# Reshaping a nanobody against a DUF1508 protein

A tyrosine near the target's C-terminus meets the framework of this nanobody, away from the loop tips usually associated with recognition. It lies at one end of a site combining a helix, a strand edge and an N-terminal tail. The target is a DUF1508 domain-containing protein from Micromonosporaceae, possibly just one domain of it. All structures and outcomes here are model predictions, and none comes from an experiment.

Target sequence: MTRVLPSPTELQWAFDEANKEAVGVAPGWFRAWPTAGEKWSVVNVRGATQIIVNHSREDDRHPNSWTVRALFGSHAVELRVGPYDTKEEATLVAQAVLSVAYAEIPR

Starting nanobody: QVQLQESGGGLVQAGGSLRLSCAASGRTSSIFKMGWFRKAPGKEREFVAAINLDYGSTYYADSVKGRFAFSRDNAKNTVYLQMNSLKPEDTAVYYCVAIDLFESSDSEVYLAPYWGQGTQVTVSS

Modelled complex:
Amino acid sequence: MTRVLPSPTELQWAFDEANKEAVGVAPGWFRAWPTAGEKWSVVNVRGATQIIVNHSREDDRHPNSWTVRALFGSHAVELRVGPYDTKEEATLVAQAVLSVAYAEIPR
Amino acid sequence: QVQLQESGGGLVQAGGSLRLSCAASGRTSSIFKMGWFRKAPGKEREFVAAINLDYGSTYYADSVKGRFAFSRDNAKNTVYLQMNSLKPEDTAVYYCVAIDLFESSDSEVYLAPYWGQGTQVTVSS
């Protein structure tokens, strides 16, 4: 994962991806895919214990792709960023999600 | 897997300076970002400063820009926040954060924030 450093262009792209799904005036809120019984979901990533990048399964919402999830204890919530074709893309966006969530404000 | 220890807080007169330290231990080779946040009573935790360890670039909240400076030692296990021209508004508990990136398998990557316990900074007028 840390073998090749991302370019400044790749970092900006990842930040833009994260910001598309950031919501509200308070930092940390992101749109997420709904869980069973919900039509809309937003979660505060500042409350997550981890961000997880996973390769999806054939029967998932976004098959054969890389998704970004926020983990709250034992429960994972898929964020609406992505999905992405590569692990590297998804990982860059996951890093950017944390940066946005913790109010590292880019220009 | 990563433990952070802040130090260097204390009481200082307005206009004074303090230097905060954050020492990281444990599995530190996969940390890609470190930073400082602060929490004052009655306020939400706010971003202060961060460094991207891959590029060395630093970022500052507007309220501290020009007054605070981020640095690190050669071992990259310790980061510092030099705080100059301190104001009463800077009074807060300052927390160090490190973002670890861990590939647990070919199909799974975890990013985990680790937080220190905080160090109190009090700026008297």
């Amino acid at each position: 994962m840390t073998r090749v450093l991302p370019s400044p262009t790749e970092l900006q792209w990842a930040f833009d991806e994260a910001n598309k799904e950031a919501v509200g005036v308070a930092p940390g809120w992101f749109r997420a895919w709904p869980t069973a019984g919900e039509k809309w979901s937003v979660v505060n990533v500042r409350g997550a214990t981890q961000i997880i990048v996973n390769h999806s399964r054939e029967d998932d919402r976004h098959p054969n792709s890389w998704t970004v999830r926020a983990l709250f204890g034992s429960h994972a919530v898929e964020l609406r960023v992505g999905p992405y074709d590569t692990k590297e893309e998804a990982t860059l966006v996951a890093q950017a999600v944390l940066s946005v969530a913790y109010a590292e404000i880019p220009r | 897997q990563v433990q952070l220890q802040e130090s260097g807080g204390g009481l200082v007169q307005a206009g004074g300076s303090l230097r905060l330290s954050c020492a990281a231990s444990g599995r530190t080779s996969s940390i890609f970002k470190m930073g400082w946040f602060r929490k004052a009573p009655g306020k939400e935790r706010e971003f202060v400063a961060a460094i991207n360890l891959d590029y060395g670039s630093t970022y500052y909240a507007d309220s501290v820009k020009g007054r605070f400076a981020f640095s690190r030692d050669n071992a990259k296990n310790t980061v510092y926040l030099q705080m100059n021209s301190l104001k009463p508004e800077d009074t807060a508990v300052y927390y160090c954060v490190a973002i670890d990136l861990f590939e647990s398998s070919d199909s799974e990557v975890y990013l985990a924030p680790y937080w220190g316990q905080g160090t109190q900074v009090t700026v008297s007028s």

Numbering runs sequentially along each chain, without an antibody scheme. The tyrosine is target Y102, which touches binder F37 and W115. The binder's CDR3 pairs its backbone with the target strand from I51 to H55, CDR1 meets the helix around target Q95, and CDR2 meets the tail. Each candidate makes one or more swaps in the baseline, the best design so far.

## E108H/Y110M

In CDR3, E108 rests on target N54, and Y110 covers target Q50 and I52. With E108H/Y110M, the predicted outcome for binding is a decline.

H108 touches target I52 and hydrogen-bonds to N54, but M110 keeps only I52. The backbone bond from binder S107 to target H55 also disappears. Looser strand pairing may be the cost, though either swap could be responsible.

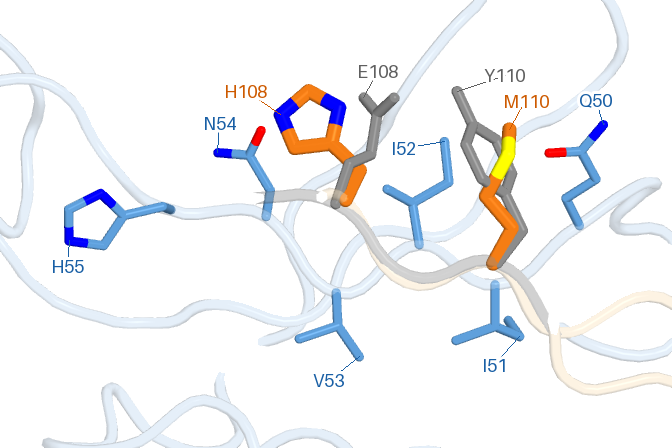
E108H/Y110M beside target Q50 to H55, with old side chains gray, new ones orange and target residues blue. Only one of the repeated predictions is pictured each time, with dashes for its possible hydrogen bonds; only those that persist from model to model count as bonds in the text.

## S107Y/Y110W

Binder S107 pairs backbones with target H55, while Y110 lies over target Q50 and I52. Variant S107Y/Y110W is predicted to lower affinity.

Y107 adds contact with target H55, W110 reaches target L71, and the pose shifts. Two enlarged side chains may be hard to seat along this strand, despite the extra surface they offer.

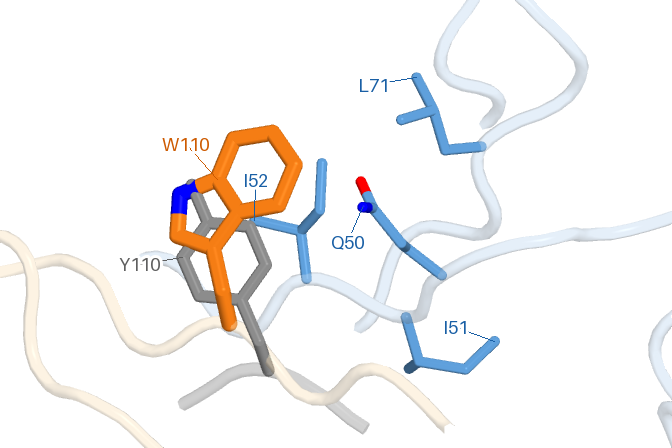
Y110W near target Q50, I52 and L71.

## D106S/Y110F

The backbone of CDR3 residue D106 hydrogen-bonds to target K87, and Y110 sits against target Q50 and I52. Computationally, the binder carrying D106S/Y110F compares favorably with the baseline.

F110 keeps the tyrosine's partners, S106 only grazes target W66 and K87, and binder E108 gains target I52. One swap removes a charge and the other a hydroxyl, but the contacts do not show which helps. Both enter the baseline.

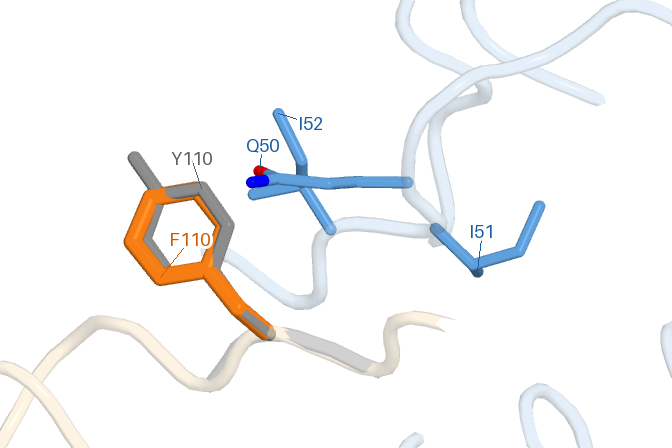
Y110F beside target Q50, I51 and I52.

## S29V/D54G

S29 in CDR1 has no lasting target contact, whereas D54 in CDR2 now forms a salt bridge with target R3 and touches L5. After S29V/D54G, predicted binding declines.

V29 remains unengaged. G54 loses the bridge and only brushes target L5, and binder S107 loses its backbone bond. Glycine may leave the tail poorly supported and CDR2 more flexible, although it is not tested alone.

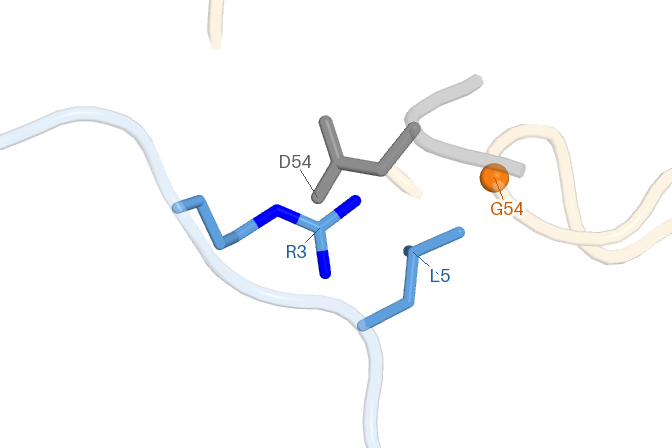
D54G near target R3 and L5.

## D54N/A112K

Binder D54 engages target R3 and L5, while A112 in CDR3 skims target T49 and Q50. Variant D54N/A112K is expected to preserve affinity, so the baseline stands.

N54 keeps target L5 without the salt bridge, and K112 settles against target Q50. Either the charge at binder position 54 is dispensable or the lysine compensates for its loss.

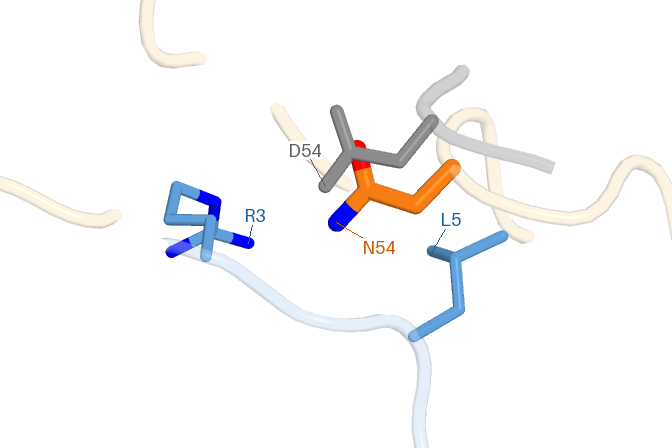
D54N near target R3 and L5.

## Y55L/S107L

Y55 in CDR2 lies against target L5 and P6 and hydrogen-bonds to the P6 backbone. Binder S107 pairs with target H55. In the model, Y55L/S107L binds far less well than the baseline.

L107 keeps the pairing and adds contact with target H55 and W66, while L55 retains only target L5. The lost hold on the tail is the likelier cause, since leucine has neither tyrosine's reach nor its hydroxyl.

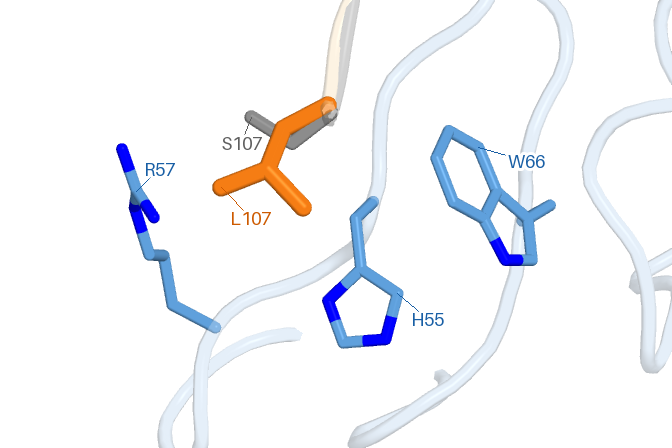
S107L among target H55, R57 and W66.

## Y55I/F110L

Binder Y55 holds target L5 and P6, and F110 spans target Q50 and I52. Both rings become aliphatic in Y55I/F110L, and the predicted outcome is a steep decline in binding.

I55 has no persistent target contact, and L110 keeps only target I52. Two separate patches thin out together, so the blame cannot be divided. Still, both candidates with a shorter aliphatic residue at position 55 fare badly.

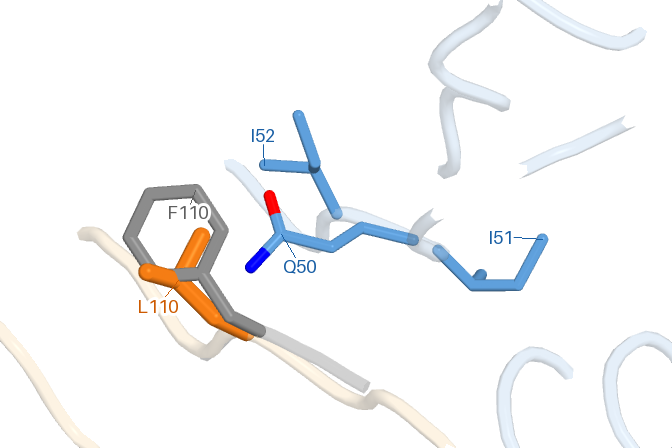
F110L beside target Q50, I51 and I52.

## E103S

E103 in CDR3 forms a salt bridge with target K87. Variant E103S is computed to lower affinity.

Serine still hydrogen-bonds to the lysine, while binder E108 loses contact with target I52. This single swap suggests that a short, neutral hydrogen-bonding group cannot replace a carboxylate facing a positive charge.

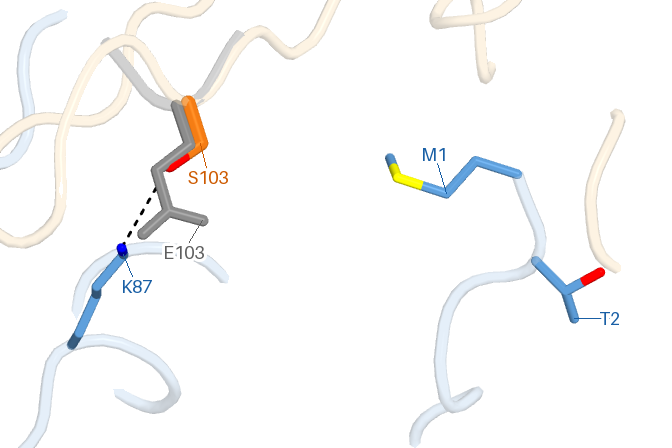
E103S near target M1, T2 and K87.

## D54W/L111W

Binder D54 meets target R3 and L5. L111 in CDR3 pairs backbones with target I51 and nestles against A94, Q95 and L98 on the target helix. Computationally, D54W/L111W compares very unfavorably with the baseline.

The model cannot place this candidate with confidence, so its contacts are unknown. Tryptophan may be too large for the space between strand and helix, but W54 could also contribute.

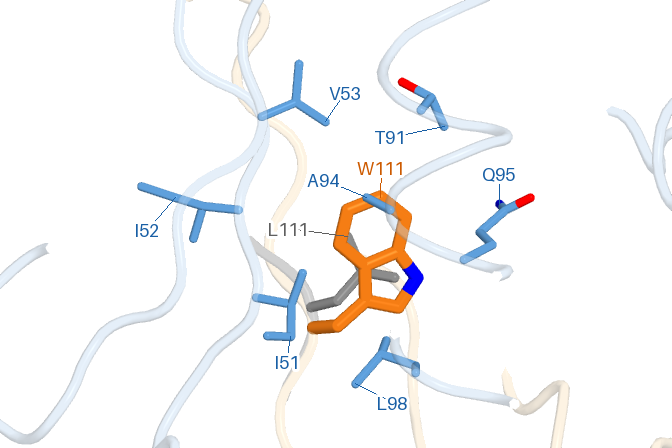
L111W with target I51, V53, A94, Q95 and L98.

## F110R

Binder F110 covers target Q50 and I52 with a nonpolar ring. With F110R, the predicted outcome for binding is an improvement.

Arginine keeps both partners and adds a hydrogen bond to target Q50. It probably suits this mixed surface because its aliphatic stem can lie against isoleucine while its guanidinium group engages the glutamine. R110 joins the baseline.

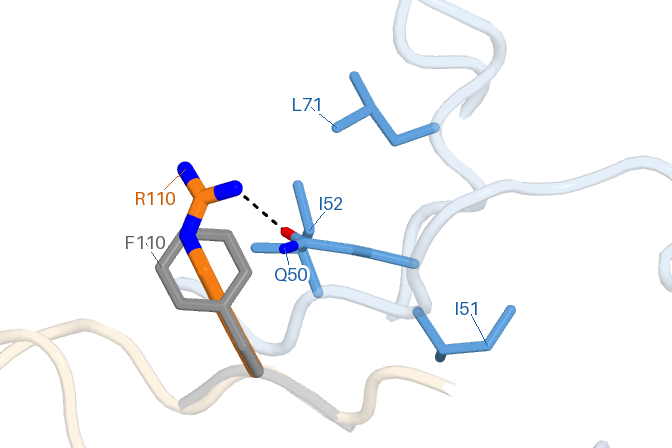
F110R beside target Q50, I52 and L71.

## R110Y

Binder R110 touches target I52 and hydrogen-bonds to Q50. Variant R110Y, which restores the starting residue, is predicted to lower affinity sharply.

Tyrosine covers the same residues without the hydrogen bond. Its hydroxyl, fixed on a rigid ring, appears unable to stand in for arginine's flexible, charged tip, although the contacts explain the direction of the change better than its size.

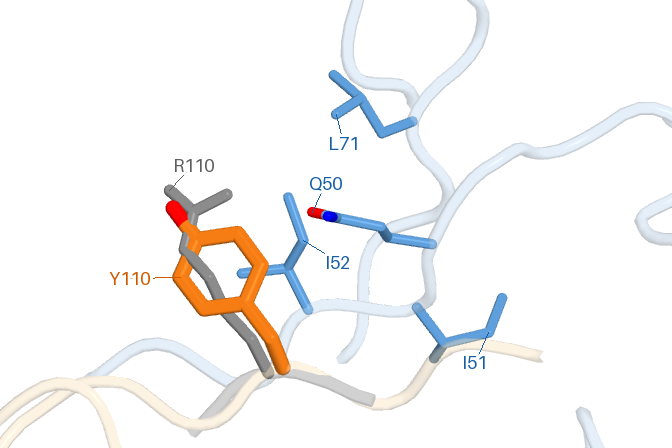
R110Y beside target Q50, I52 and L71.

## Y55F/V109A

In this baseline, binder Y55 touches target L5 and L11. V109 in CDR3 pairs backbones with target V53 and leans on K87. The modelled binding of Y55F/V109A compares unfavorably with the baseline.

F55 keeps its neighbors and adds target P6, while A109 keeps the pairing but loses target K87. Binder K33 also loses its salt bridge to target E104. The shortened valine is a plausible cause, but the missing hydroxyl cannot be excluded.

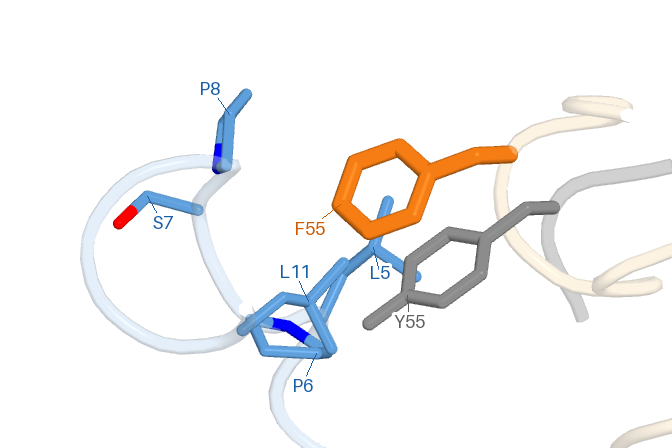
Y55F beside target L5, P6, P8 and L11.

## L111S

Binder L111 pairs with target I51 and fills the space beside target A94, Q95 and L98. After L111S, the predicted outcome is a large decline in binding.

Serine gains hydrogen bonds along the target strand but leaves A94 and Q95, and the pose shifts. The new polar contacts apparently cannot repay the loss of a hydrophobic side chain between strand and helix.

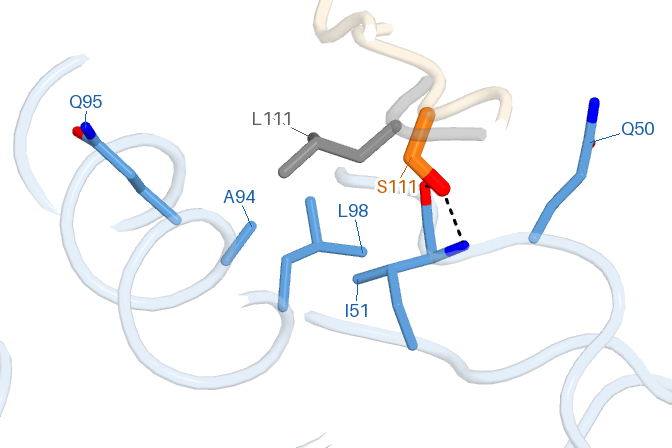
L111S among target Q50, I51, A94, Q95 and L98.

## E108H

Binder E108 now touches target I52 and hydrogen-bonds to N54. On its own, E108H is predicted to lower affinity.

Histidine touches both residues without that bond, and nearby binder R110 loses its hydrogen bond to target Q50. The earlier candidate with H108 also declines in the model despite bonding to N54, so the ring may disturb its neighbors along the strand.

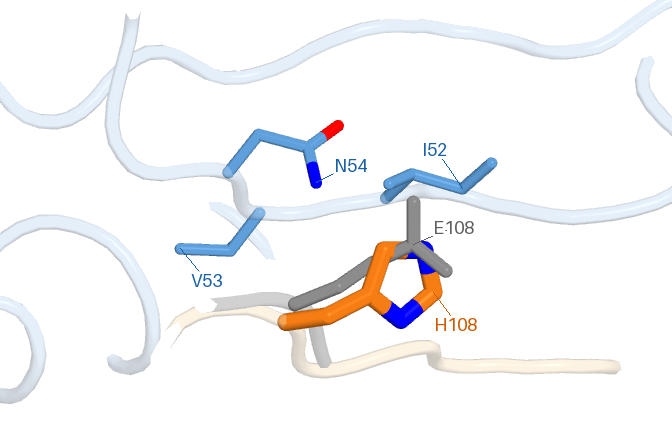
E108H beside target I52, V53 and N54.

## K33I/D100S

K33 in CDR1 hydrogen-bonds to target S99 and forms a salt bridge with target E104. D100 in CDR3 has no regular target partner. Computationally, K33I/D100S binds better than the baseline.

I33 rests on target S99 without either polar bond, and S100 stays off the interface. Binder F32 gains target L98, F37 gains target R46, and F47 gains target Y102. Removing two charges may let this face settle closer to the helix. Neither swap is isolated, and both enter the baseline.

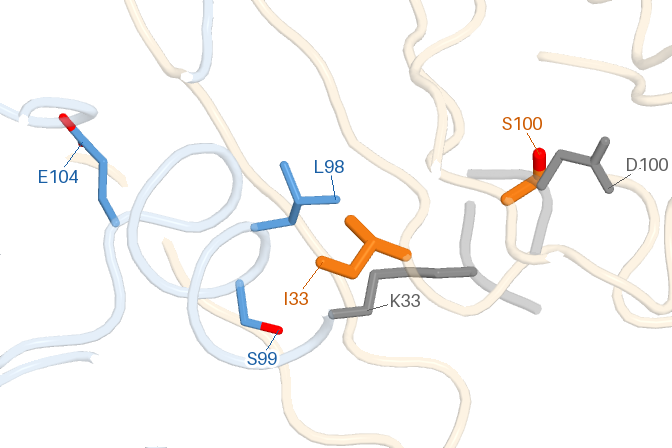
K33I/D100S with target L98, S99 and E104.

## S107R

Binder S107 meets target H55 through backbone pairing. With S107R, the predicted outcome for binding is essentially no change, and the baseline stays.

Arginine preserves the pairing and adds a hydrogen bond and side-chain contact with target H55. These may merely offset the cost of ordering a long side chain. The backbone bond survives with every residue tried here.

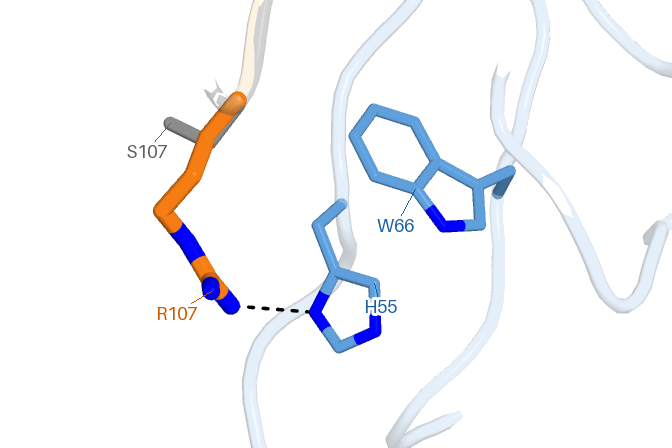
S107R near target H55 and W66.

## D54E

Binder D54 bridges to target R3 and touches L5. Variant D54E is expected to preserve affinity and is not carried forward.

The longer glutamate keeps the salt bridge but loses target L5. Together with the asparagine candidate, this suggests some latitude among medium-sized polar side chains at this position.

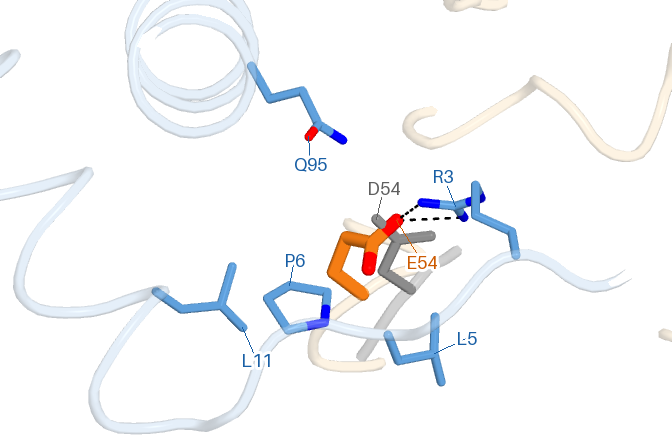
D54E near target R3, L5 and P6.

## F32T/L101A

F32 in CDR1 covers target Q95 and L98, and L101 in CDR3 touches target R3, T91 and Q95. In the model, F32T/L101A binds far less well than the baseline.

Both smaller residues only graze target Q95. The pose shifts, and binder I33 leaves target S99. The original pair probably seats the nanobody on the helix, though their separate contributions are unknown.

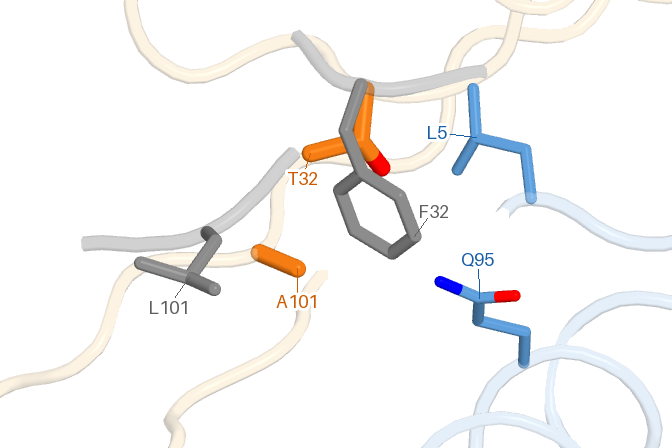
F32T/L101A near target L5 and Q95, with the old binder laid onto the new pose.

## L111M

Binder L111 pairs with target I51 and contacts I51, A94, Q95 and L98. With L111M, predicted binding is about unchanged, so leucine stays.

Methionine keeps the backbone pairing and the helix contacts, trading side-chain contact with target I51 for T91. Set beside serine, it suggests that this space needs a hydrophobic group of roughly leucine's size but tolerates different shapes.

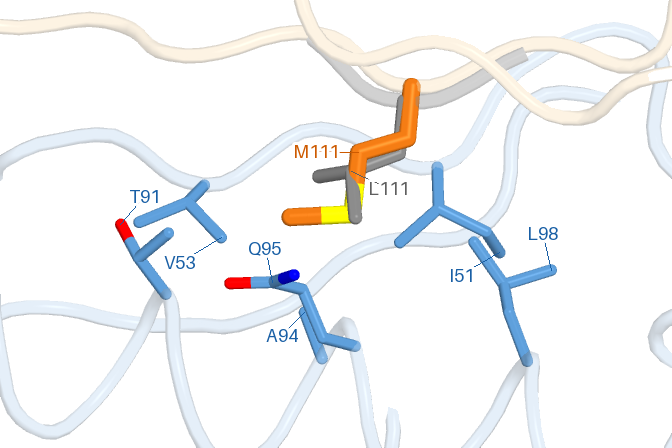
L111M among target I51, T91, A94, Q95 and L98.

## The resulting design

The best design carries K33I/D100S/D106S/Y110R. It is predicted to bind far better than the starting nanobody, with a confidently modelled interface.

Final sequence: QVQLQESGGGLVQAGGSLRLSCAASGRTSSIFIMGWFRKAPGKEREFVAAINLDYGSTYYADSVKGRFAFSRDNAKNTVYLQMNSLKPEDTAVYYCVAISLFESSSSEVRLAPYWGQGTQVTVSS

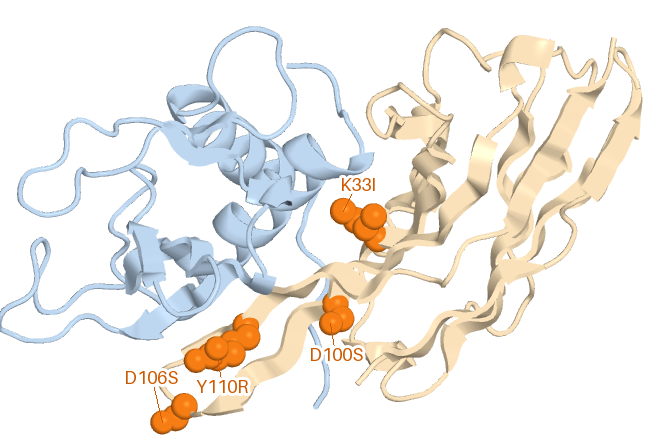
The whole final complex, with the target pale blue, the binder pale orange and side chains that differ from the start as orange spheres.

## What this target wants from a binder

The predictions favor a CDR3 that pairs with the target strand through binder positions 107, 109 and 111. Position 111 needs leucine or methionine against target A94, Q95 and L98. Single swaps also support arginine at 110 for target Q50 and I52, glutamate over histidine at 108, and glutamate over serine at 103, facing target K87.

Evidence from paired swaps favors keeping binder F32 and L101 on the helix, Y55 on the tail and V109 on the strand. It also favors I33 with S100, while S106 arrives only alongside another swap. Position 54 accepts aspartate or glutamate, and perhaps asparagine. Binder F37, F47 and W115 surround target Y102, but their importance is untested.

The predictions argue against serine at binder position 111, tyrosine in place of R110, aliphatic replacements for Y55, shrinking F32 and L101 together, and tryptophans at both 54 and 111. Added contacts alone are a poor guide, since several candidates gain them with no predicted benefit.